Designing a nanobody against an OmpR family response regulator

A histidine on one helix marks this site, with methionine, isoleucine and phenylalanine just before it and lysine and arginine about a turn beyond. The target is a DNA-binding response regulator of the OmpR family from Alphaproteobacteria, possibly a single domain of it, and the binder is a nanobody. All structures, and all gains, losses and ties, are computed rather than measured.

Target: MTHALIIDDNMIFSHSVQKRLEGIGFRSFDKTWTEAQALTAADRRNPDLIVIGDDVEEGSALRAAQAITEKVPVPVLMVTADPIRAKLAIEDQGTVKGPFLLNQIEEAVKQARHVSPRSLDE

Starting nanobody: QVQLQESGGGLVQAGGSLRLSCAASGTTFSIFAMGWYRQAPGKERELVASILDDGRTDYADSVKGRFTISRDNAKNTVYLQMNSLKPEDTAVYYCAVFLDDPSSTGFTFDYWGQGTQVTVSS

Backbone model:
């Protein structure tokens, strides 16, 4: 069973992401909106995917995702409503991939599951 | 294409009540979220209330406890019950919808009504 952790304080965002992920096989979700909530949720159940909103001004979702990935290697995708900021494909660099538009999440997850570091000589 | 028809606005005394309605038509997609925005003279448009297709709601702090959003999914209609109205609630109220469209790129309201005037006299 595939578990996702969603970190954003926008109810429409979290629900929209969940529905897209359900369409590709995710069955279990933690929807959180603070750094503390996200860390607690990840400790209770390790996520197979983290999705964060494009909230560059606060940064709390990004900090939570980074802290979780230091302990548990898991893909992190950022989602944006801004088509100018949106990426088309996952790059091989960085911990956080994206940002992607909502309708790109399914392909981004597929690529994240197949993408590895170009080498292990990090 | 999507048509939004607001009704129920008008003039009311402070402390009174109004019920706004908005019916959506012209789409085969389910309506994922419905909401009400308002714009007072000289102010920016603000979200008043929103409701998801599963019934979850959100409200602006200024209306909590006084306004209630609800929806009838069979009629694609959203309602805003406005109680204990104040002169500060005077505004044009806009209905908005967000469709459950797989090609959707964001998580914000896509379609807007033309608005209905609410005037609260002191």
């Amino acid at each position: 069973m595939t578990h996702a952790l969603i970190i954003d304080d926008n109810m429409i965002f979290s629900h929209s992401v969940q529905k897209r992920l359900e369409g590709i096989g995710f069955r279990s979700f933690d929807k959180t909106w603070t750094e503390a909530q996200a860390l607690t949720a990840a400790d209770r159940r390790n996520p197979d995917l983290i999705v964060i909103g494009d909230d560059v001004e606060e940064g709390s979702a990004l900090r939570a995702a980074q802290a979780i990935t230091e302990k548990v290697p898991v893909p992190v995708l950022m989602v944006t409503a801004d088509p100018i900021r949106a990426k088309l494909a996952i790059e091989d660099q960085g911990t956080v991939k994206g940002p992607f538009l909502l309708n790109q999440i399914e392909e981004a997850v597929k690529q994240a599951r197949h993408v590895s570091p170009r080498s292990l000589d990090e | 294409q999507v048509q939004l028809q607001e009704s129920g606005g008008g003039l009311v005394q402070a402390g009174g009540s109004l019920r706004l309605s908005c019916a959506a038509s012209g789409t085969t997609f389910s309506i994922f979220a419905m909401g009400w925005y308002r714009q007072a003279p000289g102010k920016e448009r603000e979200l008043v209330a929103s409701i998801l297709d599963d019934g979850r709601t959100d409200y602006a702090d200024s209306v909590k406890g006084r306004f209630t959003i609800s929806r009838d999914n069979a009629k694609n209609t959203v309602y805003l019950q406005m109680n204990s109205l104040k002169p500060e609630d005077t505004a044009v109220y806009y209905c908005a919808v967000f469709l459950d469209d797989p090609s959707s790129t964001g998580f914000t309201f896509d379609y807007w009504g033309q608005g209905t005037q609410v005037t609260v006299s002191s």

Numbering is sequential along each chain. Each candidate makes replacements in the running best, initially the starting nanobody, and is compared with it.

1. Q: What does S50Y/D53E do in CDR2? A: It brings a large predicted loss, with no reliable binding pose. Ser50 grazes target Met11, while Asp53 hydrogen-bonds to target His15 and forms a salt bridge with Lys19. Both replacements are larger and may fit poorly in this design, but the contacts do not settle the cause.

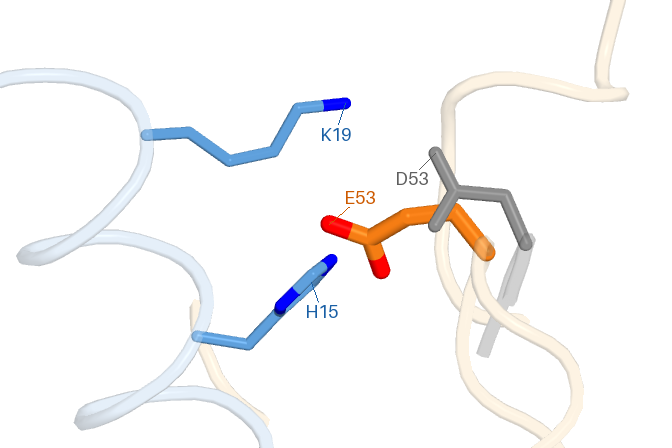
D53E overlaid on the earlier pose, with the old side chain gray, the new one orange, and target His15 and Lys19 blue. Here and below, any dashes link polar atoms that lie close in one sampled model; the text follows the consensus of the predictions, so the two can differ.

2. Q: How does F98L/S104Q in CDR3 fare? A: It is expected to enhance affinity and becomes the running best. Gln104 keeps serine's backbone hydrogen bonds with target Arg20 and Asn103, and its longer side chain reaches target Leu102. Leu98 only brushes target Ile12, where phenylalanine rests firmly, but binder Phe32 and Leu52 now close onto Ile12. Either replacement could be responsible.

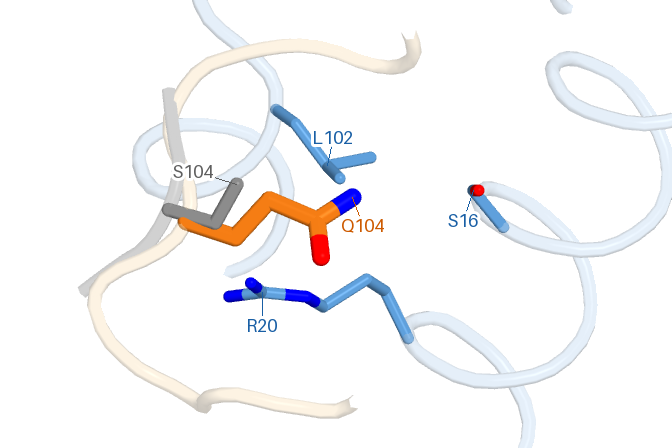
S104Q with target Ser16, Arg20 and Leu102.

3. Q: What about D58N/Q104S? A: This candidate is predicted to bind much worse and cannot be placed with confidence. Asn58 removes a charge beside target Met11, and Ser104 gives up the length that reaches target Leu102. The starting design docks with serine here, so that reversal seems an incomplete explanation.

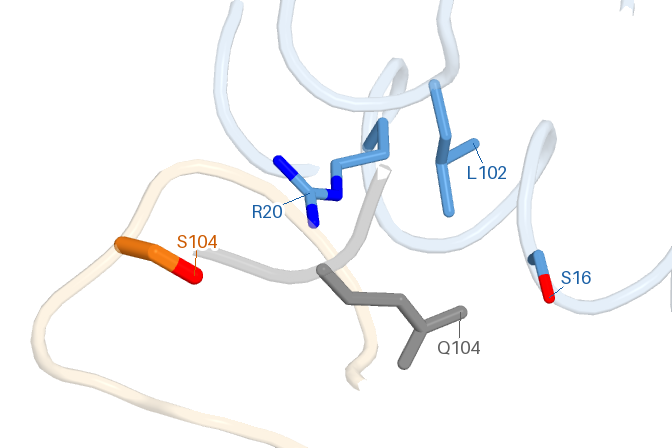
Q104S overlaid on the earlier pose, with target Ser16, Arg20 and Leu102.

4. Q: What follows from D54H/G106I? A: A large loss is predicted, and the pose is unresolved. Binder Asp54 lies against target His15, and Gly106 skims target Ala81 and Leu102. A branched isoleucine may crowd or stiffen the loop, though the histidine could also contribute.

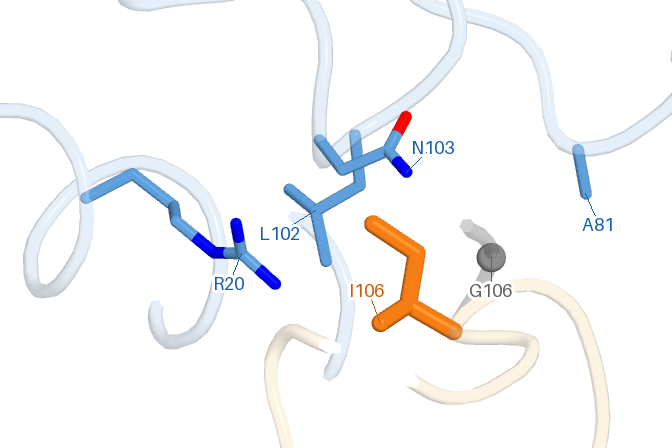
G106I overlaid on the earlier pose, with target Arg20, Ala81, Leu102 and Asn103.

5. Q: How does L52Y/G106E compare? A: It comes out far behind in the prediction, without a dependable pose. Leu52 nestles among target Met11, Ile12 and His15, where tyrosine may be too bulky. Position 106 again acquires a side chain, consistent with a need for glycine's small size or flexibility.

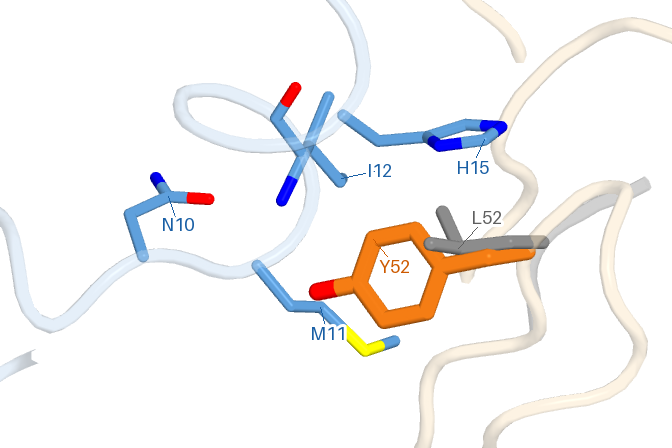
L52Y overlaid on the earlier pose, with target Asn10, Met11, Ile12 and His15.

6. Q: What is the effect of R56N/D100L? A: It is expected to reduce affinity sharply, and no convincing complex emerges. Arg56 hydrogen-bonds to target His15, although it sits near the like-charged target Lys31. Asp100 forms a salt bridge with target Lys19, which leucine cannot do. These polar contacts may matter more than relieving the repulsion.

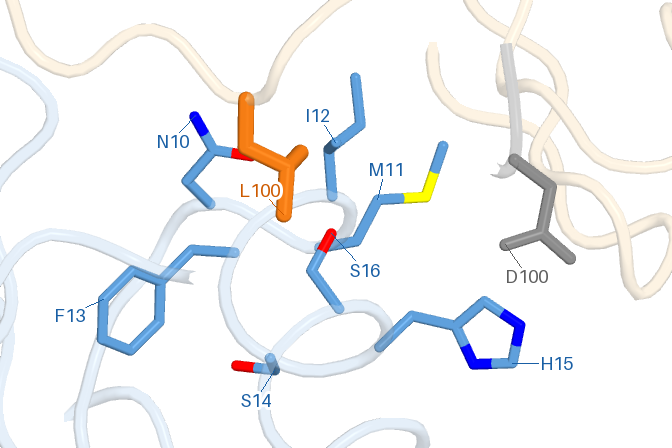
D100L overlaid on the earlier pose, with target residues Asn10 through Ser16.

7. Q: Where does F32L/D58M land? A: Predicted affinity is about unchanged, so the running best stays. In CDR1, Leu32 keeps phenylalanine's contacts with target His15 and Lys19 but loses Ile12 and Ser16. Met58 leans on target Met11 as aspartate does. Both positions seem to accept flexible nonpolar side chains, though opposing effects could cancel.

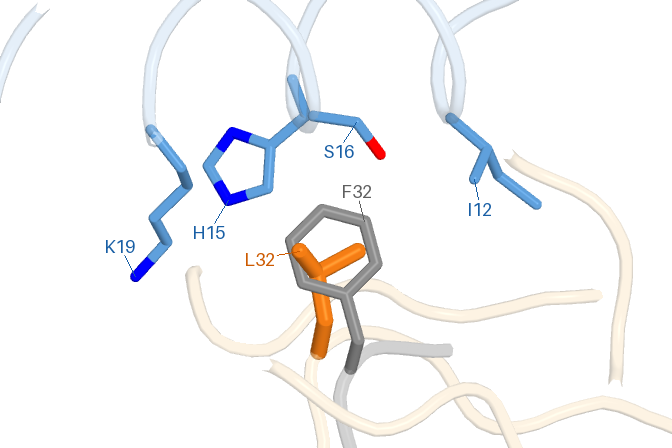
F32L with target Ile12, His15, Ser16 and Lys19.

8. Q: And F32Y/T105D? A: This is expected to be a much weaker binder, with an uncertain pose. Tyr32 adds a hydroxyl to a ring lying along the target helix. Thr105 rests on target Leu101 and shares a backbone hydrogen bond with target Leu102, a greasy setting that probably disfavors aspartate.

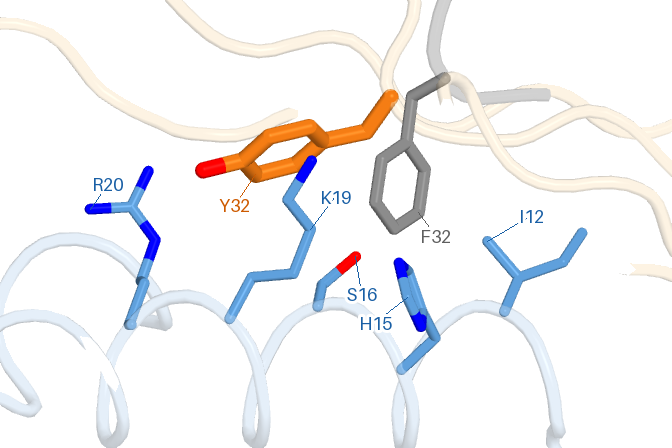
F32Y with target Ile12, His15, Ser16, Lys19 and Arg20.

9. Q: What happens with F32Y/S103Y? A: The predicted loss is large, and the binder finds no trustworthy placement. Binder Ser103 only grazes target Arg20 and Asn103, so it has little contact to lose. A rigid ring may fit badly there, or the recurring Tyr32 may be the cause.

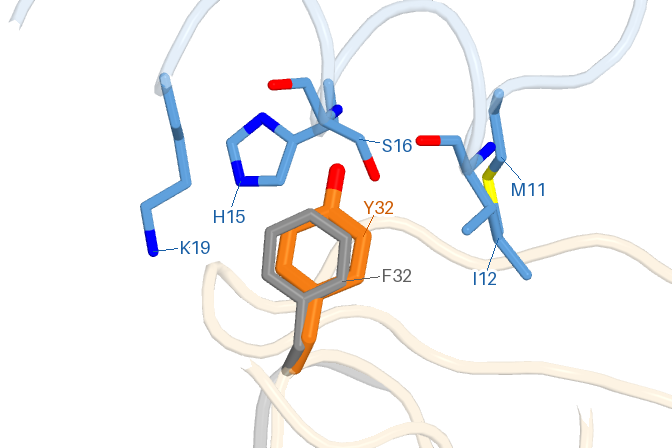
F32Y overlaid on the earlier pose, with target Met11, Ile12, His15, Ser16 and Lys19.

10. Q: How does L52D/P102R perform? A: It is predicted to bind far worse, leaving the pose in doubt. Asp52 puts a charge where leucine covers target Met11 and Ile12. Binder Pro102 hydrogen-bonds through its backbone to target Arg20, and arginine would loosen the loop and bring like charges together. Either could plausibly hurt.

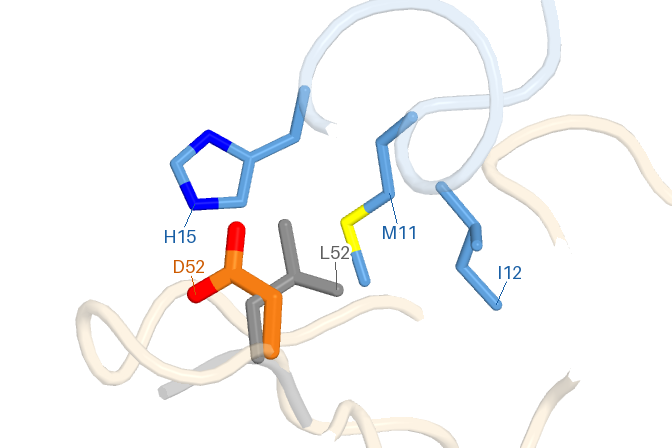
L52D overlaid on the earlier pose, with target Met11, Ile12 and His15.

11. Q: What does L98F/D100N yield? A: It falls far behind in the prediction, with no credible docking. Phe98 restores a ring that lies on target Ile12 in the starting design. Asn100 keeps aspartate's shape but cannot form the salt bridge to target Lys19. Alongside candidate 6, this suggests that the charge matters.

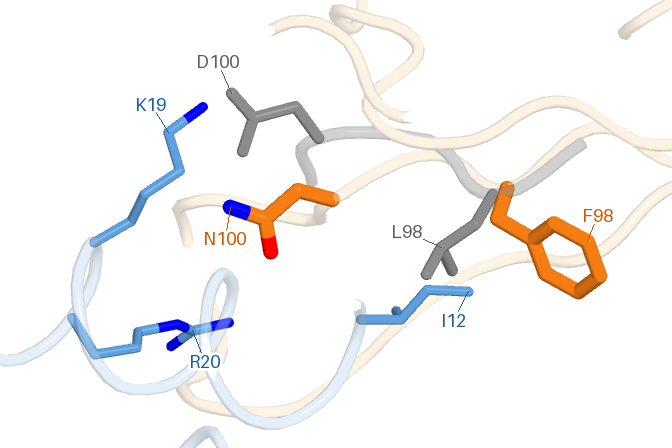
L98F and D100N overlaid on the earlier pose, with target Ile12, Lys19 and Arg20.

12. Q: What comes of A33E/L98I? A: Affinity is expected to drop steeply, and no firm pose is found. Ala33 sits against target Ile12, which Leu98 touches lightly. Glutamate beside this nonpolar residue is the likelier problem, although isoleucine's different branching may also count.

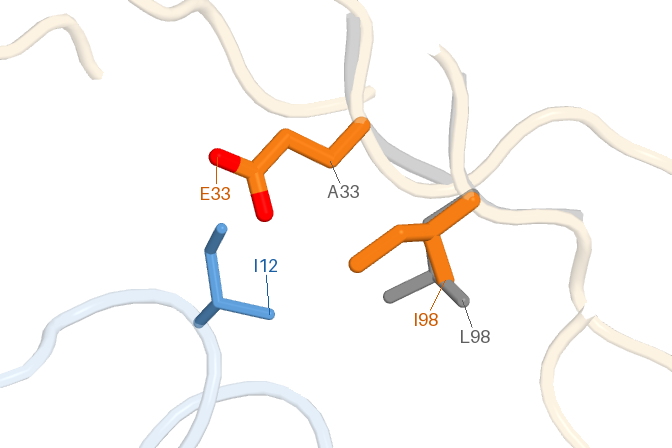
A33E and L98I overlaid on the earlier pose, with target Ile12.

13. Q: How does A33I/S103Q compare? A: It comes out ahead in the prediction and becomes the running best. Ile33 only skims target Ile12 and His15, and Gln103, like serine, only brushes target Arg20 and Asn103. Elsewhere, binder Gln104 gains a hydrogen bond to target Ser16, and Phe107 a backbone one to target Asn10. Binder Phe32 and Leu52 release Ile12, and Leu52 also leaves Met11. The benefit may come from a resettled interface, with neither replacement separately credited.

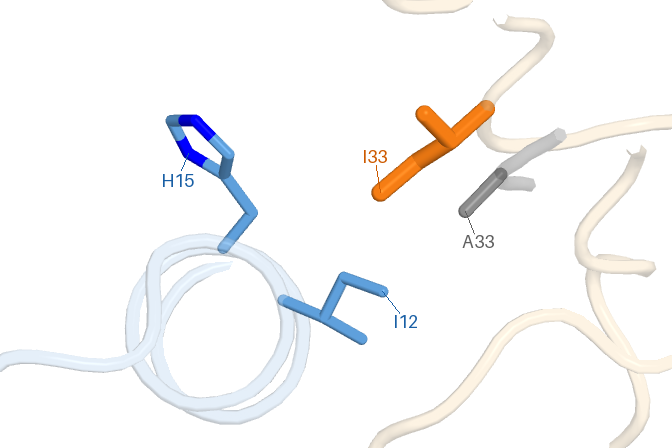
A33I with target Ile12 and His15.

14. Q: What does F32Y/F107L do? A: It is expected to be a far weaker binder, with no well-defined pose. Phe107 lies among target Ile12, Phe13, Ser16, Thr80, Ala81 and Leu102, a largely nonpolar hollow that leucine may underfill. Tyr32, at the contact with target His15, Ser16 and Lys19, clouds that reading.

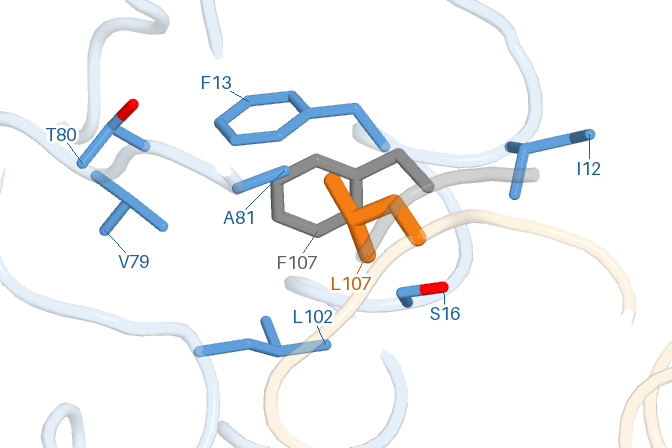
F107L with target Ile12, Phe13, Ser16, Val79, Thr80, Ala81 and Leu102.

15. Q: What about F32Y/F109D? A: The prediction shows a large loss and no secure placement. Asp109 swaps a ring resting on target Ile12 for a charge, probably a poor match. Every candidate carrying Tyr32 has fallen far behind, but always with a second replacement.

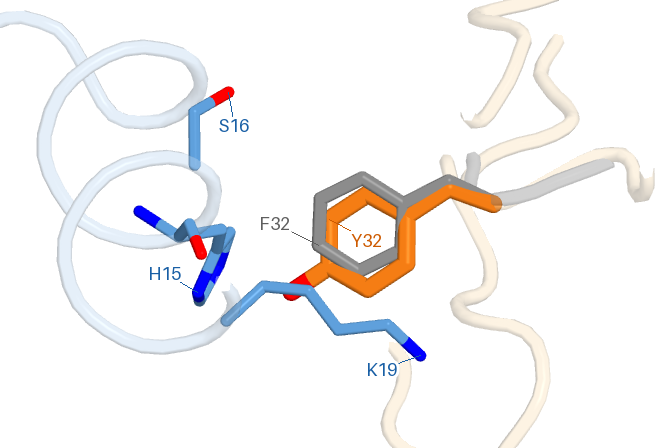
F32Y overlaid on the earlier pose, with target His15, Ser16 and Lys19.

16. Q: Where does L52Y/D53I stand? A: It is expected to reduce affinity greatly, and its pose is unreliable. Ile53 cannot keep aspartate's salt bridge with target Lys19. Tyr52 may crowd target His15, against which leucine rests, as suspected in candidate 5.

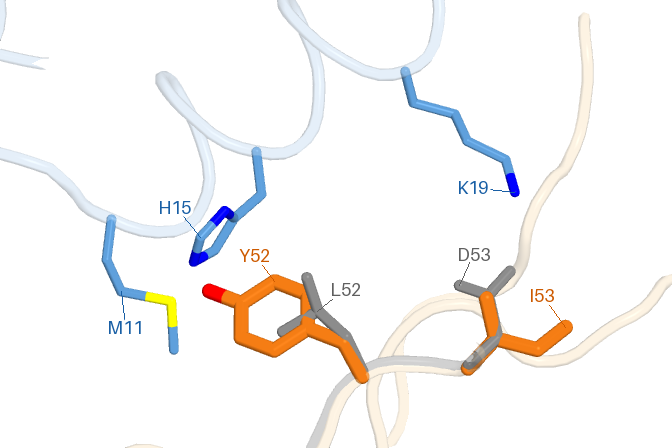
L52Y and D53I overlaid on the earlier pose, with target Met11, His15 and Lys19.

17. Q: How does S50Y/D53E fare on the present running best? A: It is predicted to bind better and takes over as the running best. Where serine merely grazes target Met11, Tyr50 lies against Met11 and His15 and hydrogen-bonds to the histidine. Glu53 preserves the salt bridge to target Lys19, while binder Phe107 loses target Thr80. The same pair loses heavily in candidate 1, so its effect appears to depend on the intervening replacements. Perhaps Leu52's retreat from Met11 leaves room for the ring.

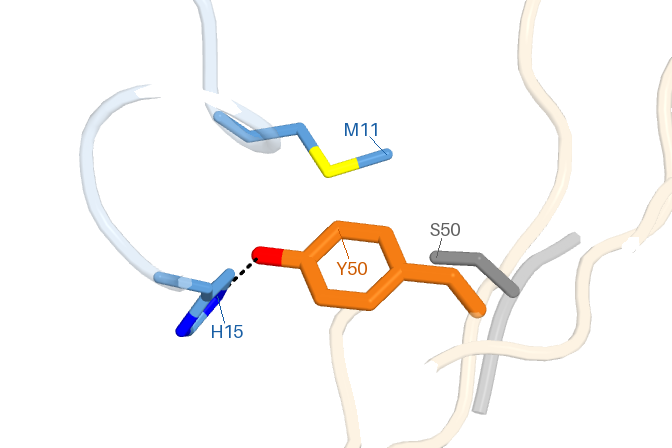
S50Y with target Met11 and His15.

Candidate 17 is the overall best, carrying A33I/S50Y/D53E/F98L/S103Q/S104Q. It is predicted to bind far better than the starting nanobody, with moderate confidence in the modelled interface.

Final nanobody: QVQLQESGGGLVQAGGSLRLSCAASGTTFSIFIMGWYRQAPGKERELVAYILEDGRTDYADSVKGRFTISRDNAKNTVYLQMNSLKPEDTAVYYCAVLLDDPQQTGFTFDYWGQGTQVTVSS

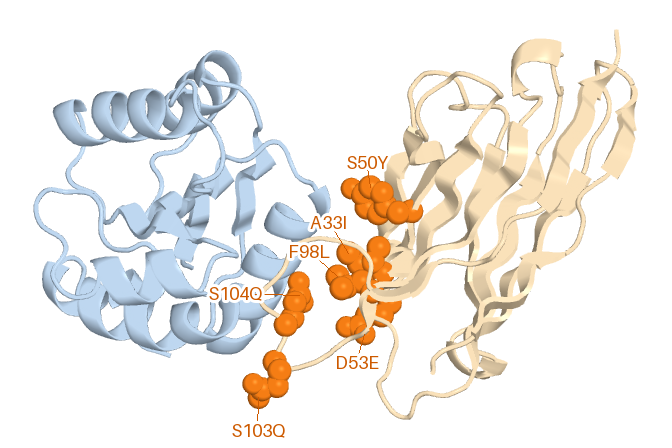
The whole final complex, with the target pale blue, the binder pale orange, and side chains that differ from the start as orange spheres.

For this target, the predictions favor nonpolar cover of Met11, Ile12 and Phe13, with polar partners farther along the helix. Binder Phe107 fills the hollow by target Phe13, Val79, Ala81 and Leu102, and Phe109 covers target Met11 and Ile12. Around target His15, they favor phenylalanine or leucine at binder position 32, leucine at 52 and, given suitable surroundings, tyrosine at 50. Acids at binder positions 53 and 100 pair with target Lys19, and binder Arg56 pairs with target Glu22. In CDR3, Pro102 offers its backbone to target Arg20, Gln104 reaches target Ser16 and Leu102, and position 106 seems best left as glycine.

The predictions disfavor acids at binder positions 33, 52, 105 and 109, which lie by nonpolar target residues, as well as tyrosine at 32 or 52 and removal of either acid facing target Lys19. Because every replacement comes paired with another, these preferences are inferences, and they can shift with the rest of the design.